# A nanobody against a bacterial VOC family protein

The target was a bacterial protein of the vicinal oxygen chelate (VOC) family, and the binder was a nanobody. All structures and binding effects described here were computed, and none was measured.

Target sequence: MATGDFCHIQFSSTDLDKTKTFFTEIFGWTFQDIPGFETYGMFQTPNRLGGGVDVSDRADPPSDQGPILHIEVDDIDATLAKVNEMGGKTVSPKMKISDEFGYAALFLDNVGNRFGLWSA

Starting nanobody: EVQLVESGGGLVQPGGSLRLSCAASGYTDSIYFMGWYRQAPGKGREFVAAIFGFGFILYADSVKGRFTISRDNSKNTVYLQMNSLRAEDTAVYYCAAFAQDDDSLDYWGQGTQVTVSS

The predicted pose of the binder on its target:
């Protein structure tokens, strides 16, 4: 991995099992436990990016502000439907960026973190 | 296969310092992170500190500010500098490594005893 690339993505949750289920079911992320460290879950996205979810008392609360991480999906409308079914919320529905740059949307996960979606 | 060898344990007075080392050998390319766990008599194994592949570091709250994890330039040796040691730090310290693949390959060293005693 080159200097200046993302090497780890971290966000907060209030319920690790809810977050694990949400991102696994909707986006196909995989989670690994750290034995003996129950307040942190490690994950990997389908494309090899690793990260973590922090539910410790030290963690910031879930946030709908700040940087927006966008997740590529095949079908934004179908994904938003799953988001809503699993306790998340649509923030901005599918919107065309342009013929060249595709479509985007915004959602809250089931604990209140804001993410984006992108599709071609 | 990965083999992990710890060293640096011993007997120390409260307030003292020790430096643990863990040398990794074998097929280390898939290791996502390396770290330290400890087990006191009659207790379960507890997370102490870890360093992830590109340098992200985690500490257990009980050791933050007193222990420092680091890695040599080869990334095959991980160190735990333990300062301001307390009686509750007495434990067998294990080096651990976790591989990034579907089979969940966990590697553990044999452990090194740290005893903090007045």
């Amino acid at each position: 991995m080159a200097t200046g690339d993302f090497c780890h993505i971290q966000f907060s949750s209030t319920d690790l099992d809810k977050t694990k289920t949400f991102f696994t079911e909707i986006f196909g992320w995989t989670f690994q436990d750290i034995p003996g460290f129950e307040t942190y879950g490690m994950f990997q996205t389908p494309n090899r990016l690793g990260g973590g979810v922090d539910v410790s008392d030290r963690a910031d609360p879930p946030s709908d502000q700040g940087p927006i991480l966008h997740i590529e999906v095949d079908d934004i409308d179908a994904t938003l439907a799953k988001v809503n079914e699993m306790g998340g919320k649509t923030v901005s529905p599918k919107m065309k960026i342009s013929d060249e740059f595709g479509y985007a949307a915004l959602f809250l996960d089931n604990v209140g973190n804001r993410f984006g979606l992108w599709s071609a | 296969e990965v083999q992990l060898v710890e060293s640096g344990g011993g007997l120390v007075q409260p307030g003292g310092s020790l430096r643990l080392s863990c040398a990794a050998s074998g097929y280390t390319d898939s290791i996502y992170f390396m770290g330290w766990y400890r087990q006191a008599p009659g207790k379960g194994r507890e997370f102490v500190a870890a360093i992830f592949g590109f340098g992200f570091i985690l500490y257990a709250d009980s050791v933050k500010g007193r222990f420092t994890i680091s890695r040599d330039n080869s990334k095959n040796t991980v160190y735990l500098q333990m300062n301001s040691l307390r009686a509750e730090d007495t434990a067998v310290y294990y080096c651990a490594a976790f591989a990034q693949d579907d089979d969940s390959l966990d590697y553990w060293g044999q452990g090194t005893q740290v005893t903090v005693s007045s």

The starting design had no reliably modelled position on the target. Each variant was built on the incumbent, the best design so far, and its substitutions were kept only if it was predicted to bind better. Substitutions always refer to the binder, and numbering is sequential along each chain, without an antibody scheme.

1. The binder bearing F56→L and L58→V, both in CDR2, was predicted to bind worse than the starting design. Both side chains became smaller while remaining hydrophobic. Neither design docked convincingly, so no contact could explain the difference.

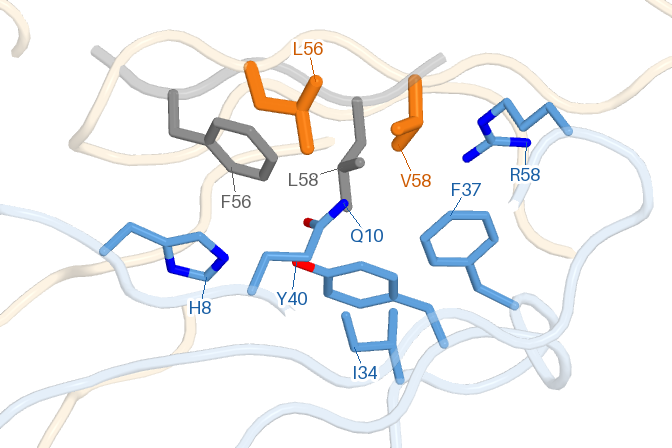
F56→L and L58→V near target H8, F37 and Y40, with old side chains in gray, new ones in orange and target residues in blue. Here and below, any dashes link polar atoms that lie close in one sampled model; only those that persist from model to model count as bonds in the text.

2. Y32→N in CDR1 and F56→V in CDR2 likely made the binder tighter, by prediction, and this variant became the incumbent. A defined pose emerged, with binder V56 against target H8 and binder N32 making no persistent contact. Removing aromatic bulk may have let the loops settle, although either substitution could have been responsible.

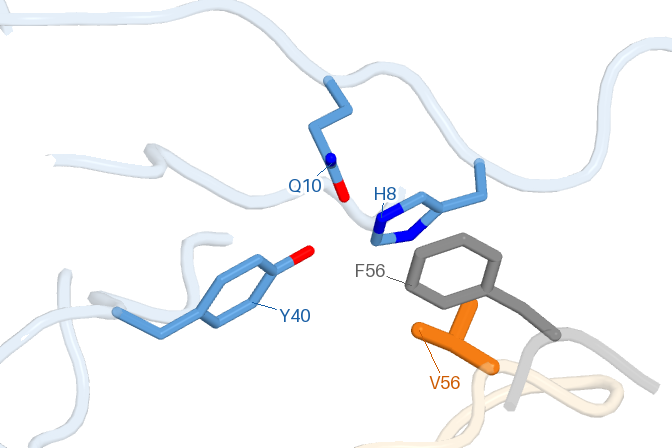
F56→V with target H8, Q10 and Y40.

3. F54→N in CDR2 with F98→M in CDR3 was computed to be unfavorable for binding. Binder F54 had rested on target M1 and C7, and binder F98 on target P35. Without these rings the pose became uncertain, perhaps through loss of nonpolar contact at one or both sites.

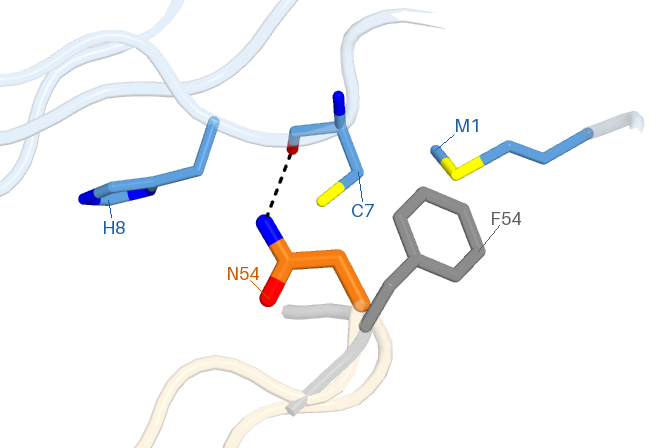
F54→N with target M1, C7 and H8.

4. The variant with F52→H in CDR2 and Q100→A in CDR3 was judged inconsequential for predicted binding. Binder F52 had touched target H8, Y40 and M42; histidine gave up H8, kept the others and hydrogen-bonded to Y40. Position 100 only grazed target Q44 in either form. Binder V56 gained target Q10 and Y40, while binder F47 lost target G36, so gains and losses plausibly cancelled.

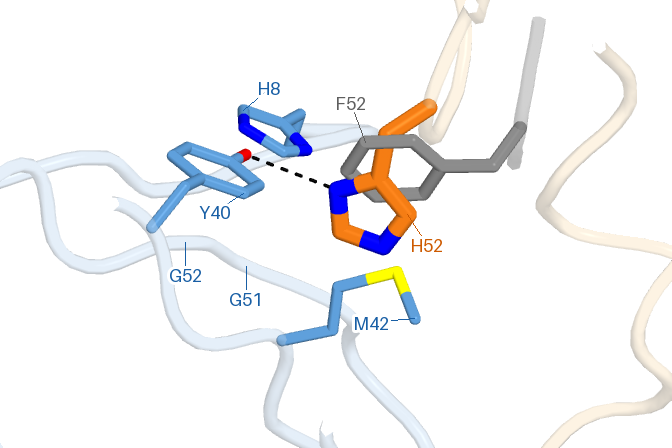
F52→H with target H8, Y40 and M42.

5. With F33→G in CDR1 and F98→R, the binder was predicted to hold the target far more weakly than the incumbent did. Binder F33 had lain against target I34 and M42, and binder F98 against target P35. Glycine removed one ring and arginine put a charge in place of the other. Both seemed ill suited to this hydrophobic patch, and no dependable pose remained.

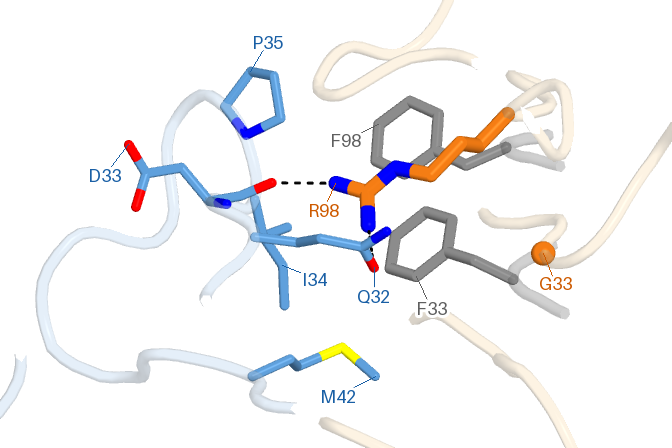
F33→G and F98→R with target I34, P35 and M42.

6. F33→D and F52→Y gave a much looser binder in the model, again without a settled pose. Aspartate would have set a charge against target I34 and M42, where shedding water is costly. Tyrosine added a hydroxyl to the ring that had met target H8, Y40 and M42, and its share of the loss was unknown.

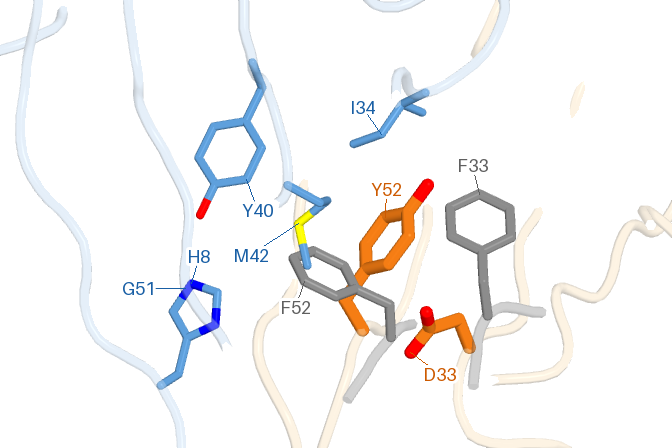
F33→D and F52→Y with target H8, I34, Y40 and M42.

7. F33→Y with L58→I was unfavorable for predicted binding. Both were conservative, yet the pose was lost. An added hydroxyl may have fitted poorly beside target I34 and M42, or isoleucine's earlier branching may have spoiled the fit of binder L58 against target F37 and Y40.

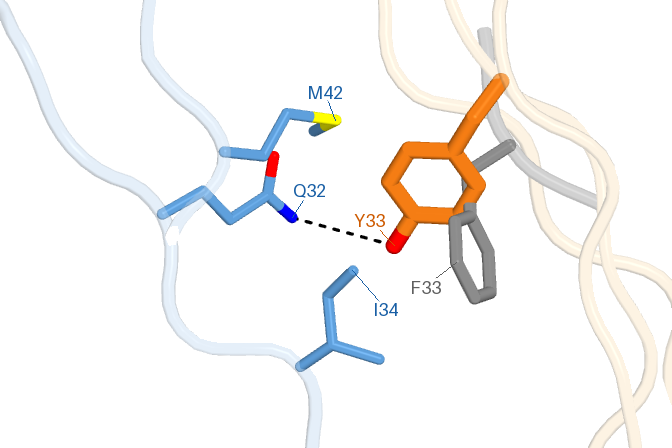
F33→Y with target Q32, I34 and M42.

8. The modelled verdict on G53→D and G55→V, both in CDR2, was beneficial, and the pair was carried forward. Neither glycine had made a lasting contact. Binder D53 now hydrogen-bonded to target H8 and touched target G50, while binder V55 also leaned on H8. Binder V56 reached target Y40, and binder F54 left target M1. Surrounding the histidine with polar and nonpolar partners probably accounted for the gain.

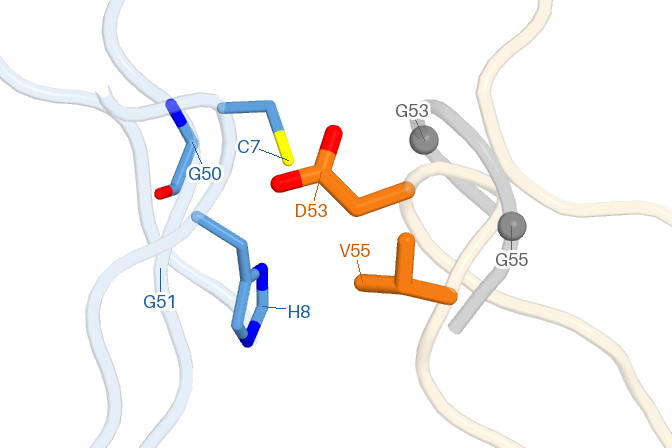
G53→D and G55→V with target C7, H8, G50 and G51.

9. The binder bearing V56→T and F98→T was expected to bind less well than the incumbent. Binder T56 traded valine's nonpolar contact with target H8 for a hydrogen bond and stayed on target Y40. Binder F98 had covered target Q32, P35 and M42, whereas threonine only brushed Q32. Binder D53 also lost target G50. The new bond apparently did not repay the lost packing.

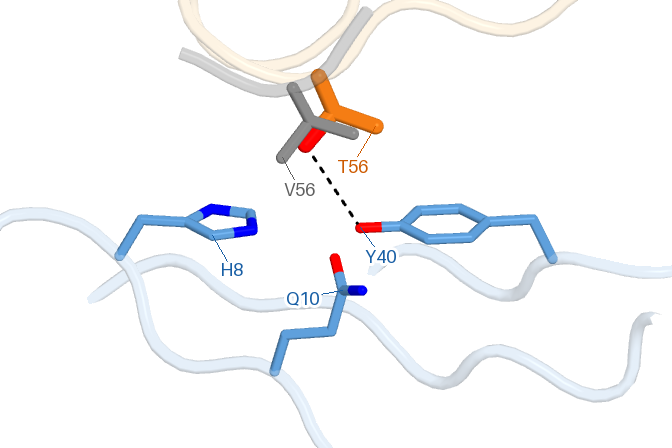
V56→T with target H8, Q10 and Y40.

10. V55→H in CDR2, with Q100→Y and S104→N in CDR3, loosened predicted binding. Binder Y100 gained packing against target F43 and Q44, binder N104 lost serine's faint touch on target Q32, and binder D61 formed a salt bridge with target R58. However, position 55 moved from target H8 to C7, binder D53 lost its packing against H8 and G50, and binder V56 left target Y40. The disturbance of CDR2 may have outweighed the gains.

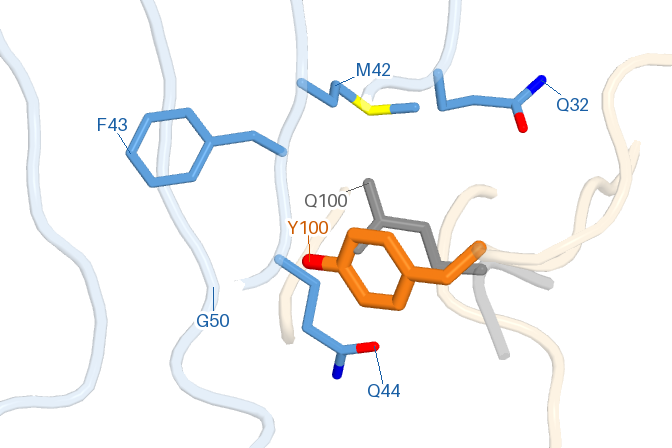
Q100→Y with target M42, F43 and Q44.

11. D101→S and S104→T, both in CDR3, were computed to be neutral for binding. Binder D101 had only skimmed target Q44 and R48, and serine still skimmed Q44. Position 104 remained marginally in touch with target Q32. In this pose there was seemingly little to lose at either site.

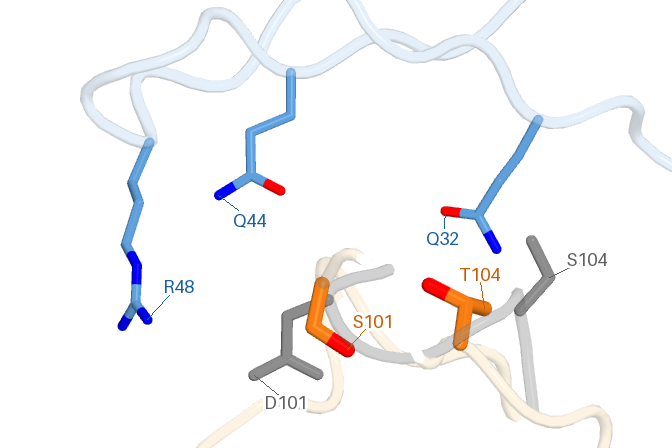
D101→S and S104→T with target Q32, Q44 and R48.

12. The variant with V56→A and S104→N made no appreciable difference to predicted binding. Binder V56 had packed against target H8 and Y40, whereas alanine only grazed these and Q10. Binder N104 made fuller contact with target Q32 than serine had. Either the effects offset each other or both were small.

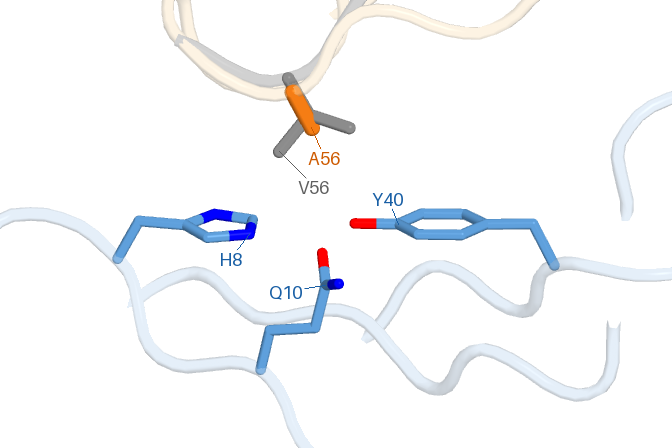
V56→A with target H8, Q10 and Y40.

13. The binder bearing F98→M and A99→D in CDR3 was predicted to bind better, and it became the incumbent. Binder M98 kept target Q32 and M42 but released P35. Binder D99 hydrogen-bonded through its backbone to target Q32, which alanine had scarcely reached. Binder N32 also bonded to that glutamine, and the backbone of binder Q100 to target Q32 and Q44. Since F98→M had also appeared in the weaker variant 3, any benefit from it probably depended on context, perhaps a reseated CDR3.

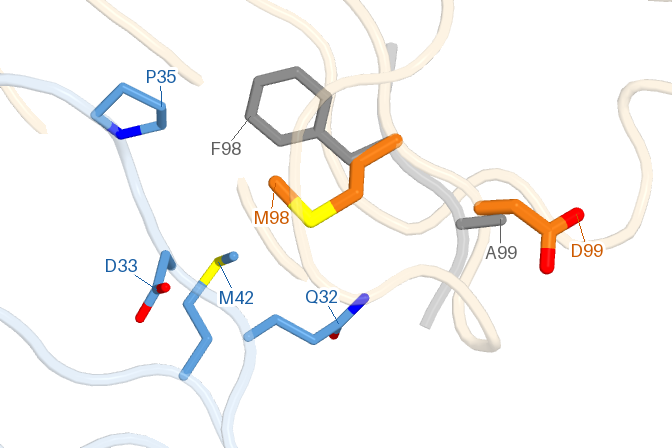
F98→M and A99→D with target Q32, D33, P35 and M42.

14. F52→V in CDR2 and D103→P in CDR3 tightened modelled binding, and both were retained. Binder V52 kept target Y40 and M42 while giving up H8. Binder D103 had hardly touched target Q32 and D33, but proline formed a backbone-to-backbone hydrogen bond with D33, and binder Q100 settled against target Q44. Proline may have stiffened the loop, and it removed a negative charge near an acidic target residue.

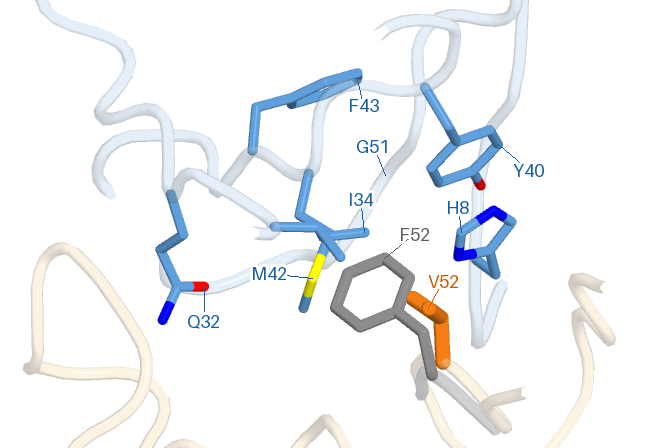
F52→V with target H8, Y40 and M42.

15. D101→Y, P103→T and S104→Y, all in CDR3, were together unfavorable for predicted binding. Binder D101 had by now formed a salt bridge with target R48, which tyrosine replaced with simple packing. Binder T103 preserved the backbone bond to target D33, but binder Y104 lost serine's bond to that residue's backbone. Binder Q100 lost its backbone bonds to target Q32 and Q44, and binder M98 left target M42. The aromatic side chains seemed to have disrupted a polar network.

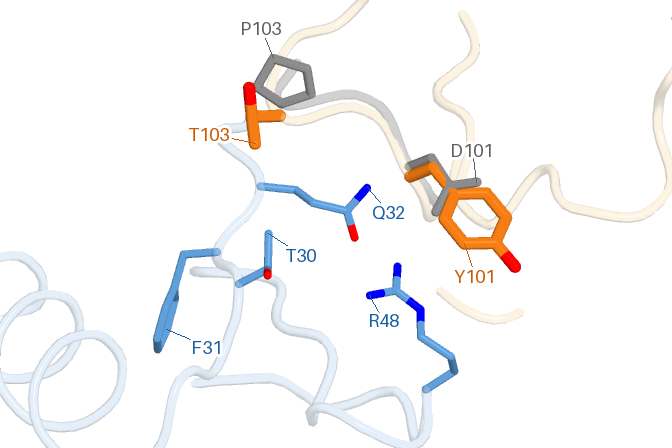
D101→Y and P103→T with target T30, Q32 and R48.

16. The computed verdict on D102→S, L105→V and D106→V in CDR3 was beneficial, and this variant replaced the incumbent. Binder V106 took over target P35 from binder L105, and positions 102 and 105 lost steady contact. Binder M98 shifted from target Q32 to I34, binder Q100 bonded to the backbone of target R48, and binder D53 regained target G50. Backbone bonds from binder positions 100 and 102 to target Q32, and from 103 to target D33, disappeared. Better hydrophobic packing or a less acidic loop may have compensated.

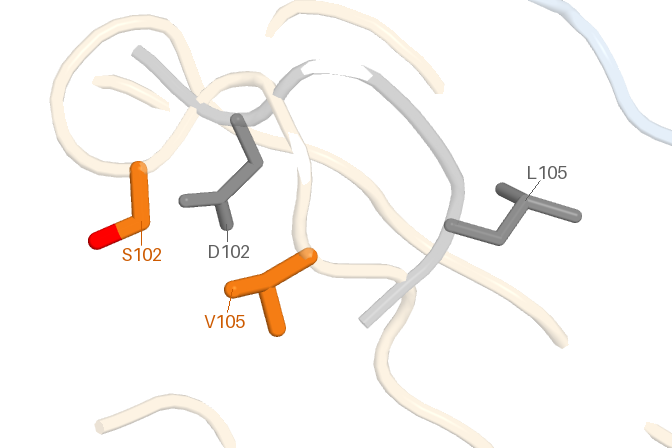
L105→V and D102→S, with the old binder laid onto the new pose and no target residue close enough to be drawn.

17. With S30→F in CDR1 and V56→T and Y59→G in CDR2, the binder was predicted to bind worse than the incumbent. Binder F30 packed against target R48, which serine had only grazed, and binder T56 again hydrogen-bonded to target H8. Position 59 stayed marginal beside target F37. Binder D61 paired with target R58, but binder Q100 lost its backbone bond to target Q44. The contacts did not single out a cause.

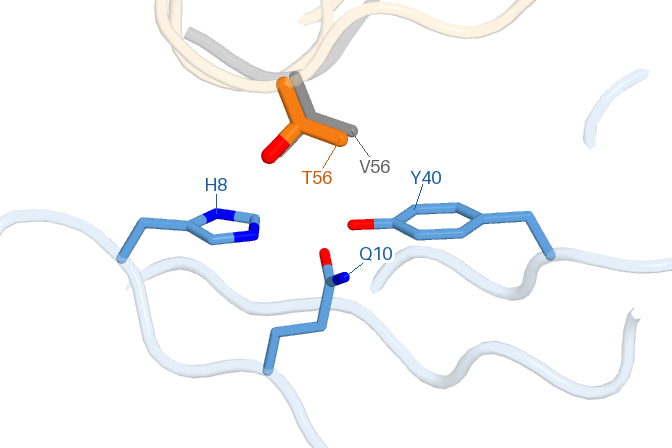
V56→T with target H8, Q10 and Y40.

18. S30→W and Y59→R made the binder far looser by prediction. Binder W30 merely brushed target M1 in place of R48, and binder R59 stayed at the fringe of target F37. The bridge from binder D61 to target R58 reappeared, while binder N32 lost contact with target M42. These modest changes did not explain so large a decline.

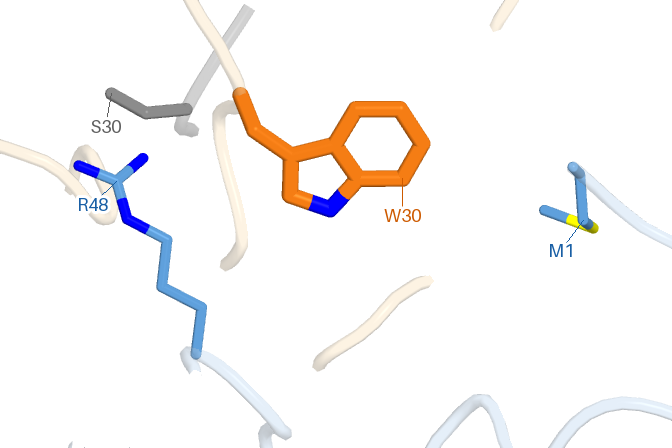
S30→W with target M1 and R48.

Variant 16 was the best design overall, with a confidently modelled interface and far better predicted binding than the start. It carried Y32→N, F52→V, G53→D, G55→V, F56→V, F98→M, A99→D, D102→S, D103→P, L105→V and D106→V.

Final nanobody: EVQLVESGGGLVQPGGSLRLSCAASGYTDSINFMGWYRQAPGKGREFVAAIVDFVVILYADSVKGRFTISRDNSKNTVYLQMNSLRAEDTAVYYCAAMDQDSPSVVYWGQGTQVTVSS

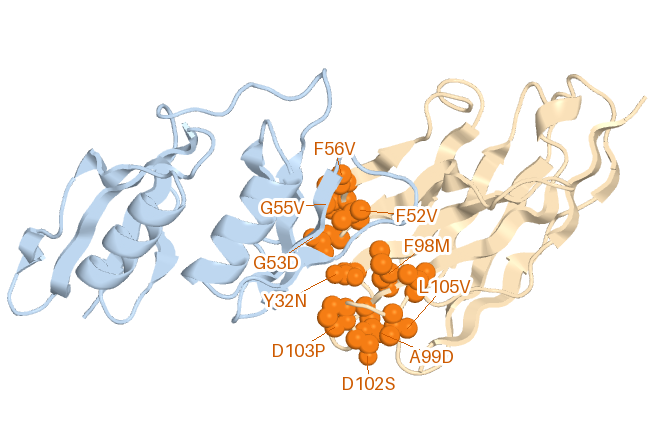
The final complex, with the target in pale blue, the binder in pale orange and side chains that differ from the start as orange spheres.

The predictions favored hydrophobic cover for target I34, P35, F37, Y40 and M42, supplied by binder F33, Y37, F47, V52, L58, M98 and V106. Around target H8 they favored a hydrogen-bonding aspartate at binder position 53 and compact nonpolar side chains at 55 and 56, although alanine at 56 was tolerated in one pairing. The polar edge suited hydrogen bonds from binder N32 and the backbone of D99 to target Q32, a glutamine at 100 against target Q44, and an acid at 101 opposite target R48.

The predictions disfavored every variant that replaced binder F33 or L58, put arginine or threonine at 98, put threonine at 56, or changed positions 30 and 59 together. Because substitutions always came in groups, these cautions applied to combinations and could not be assigned to single residues. New contacts alone were a poor guide: the salt bridge to target R58 was gained only in variants predicted to be weaker. The favored designs kept the hydrophobic patch covered while adding polar contacts around it.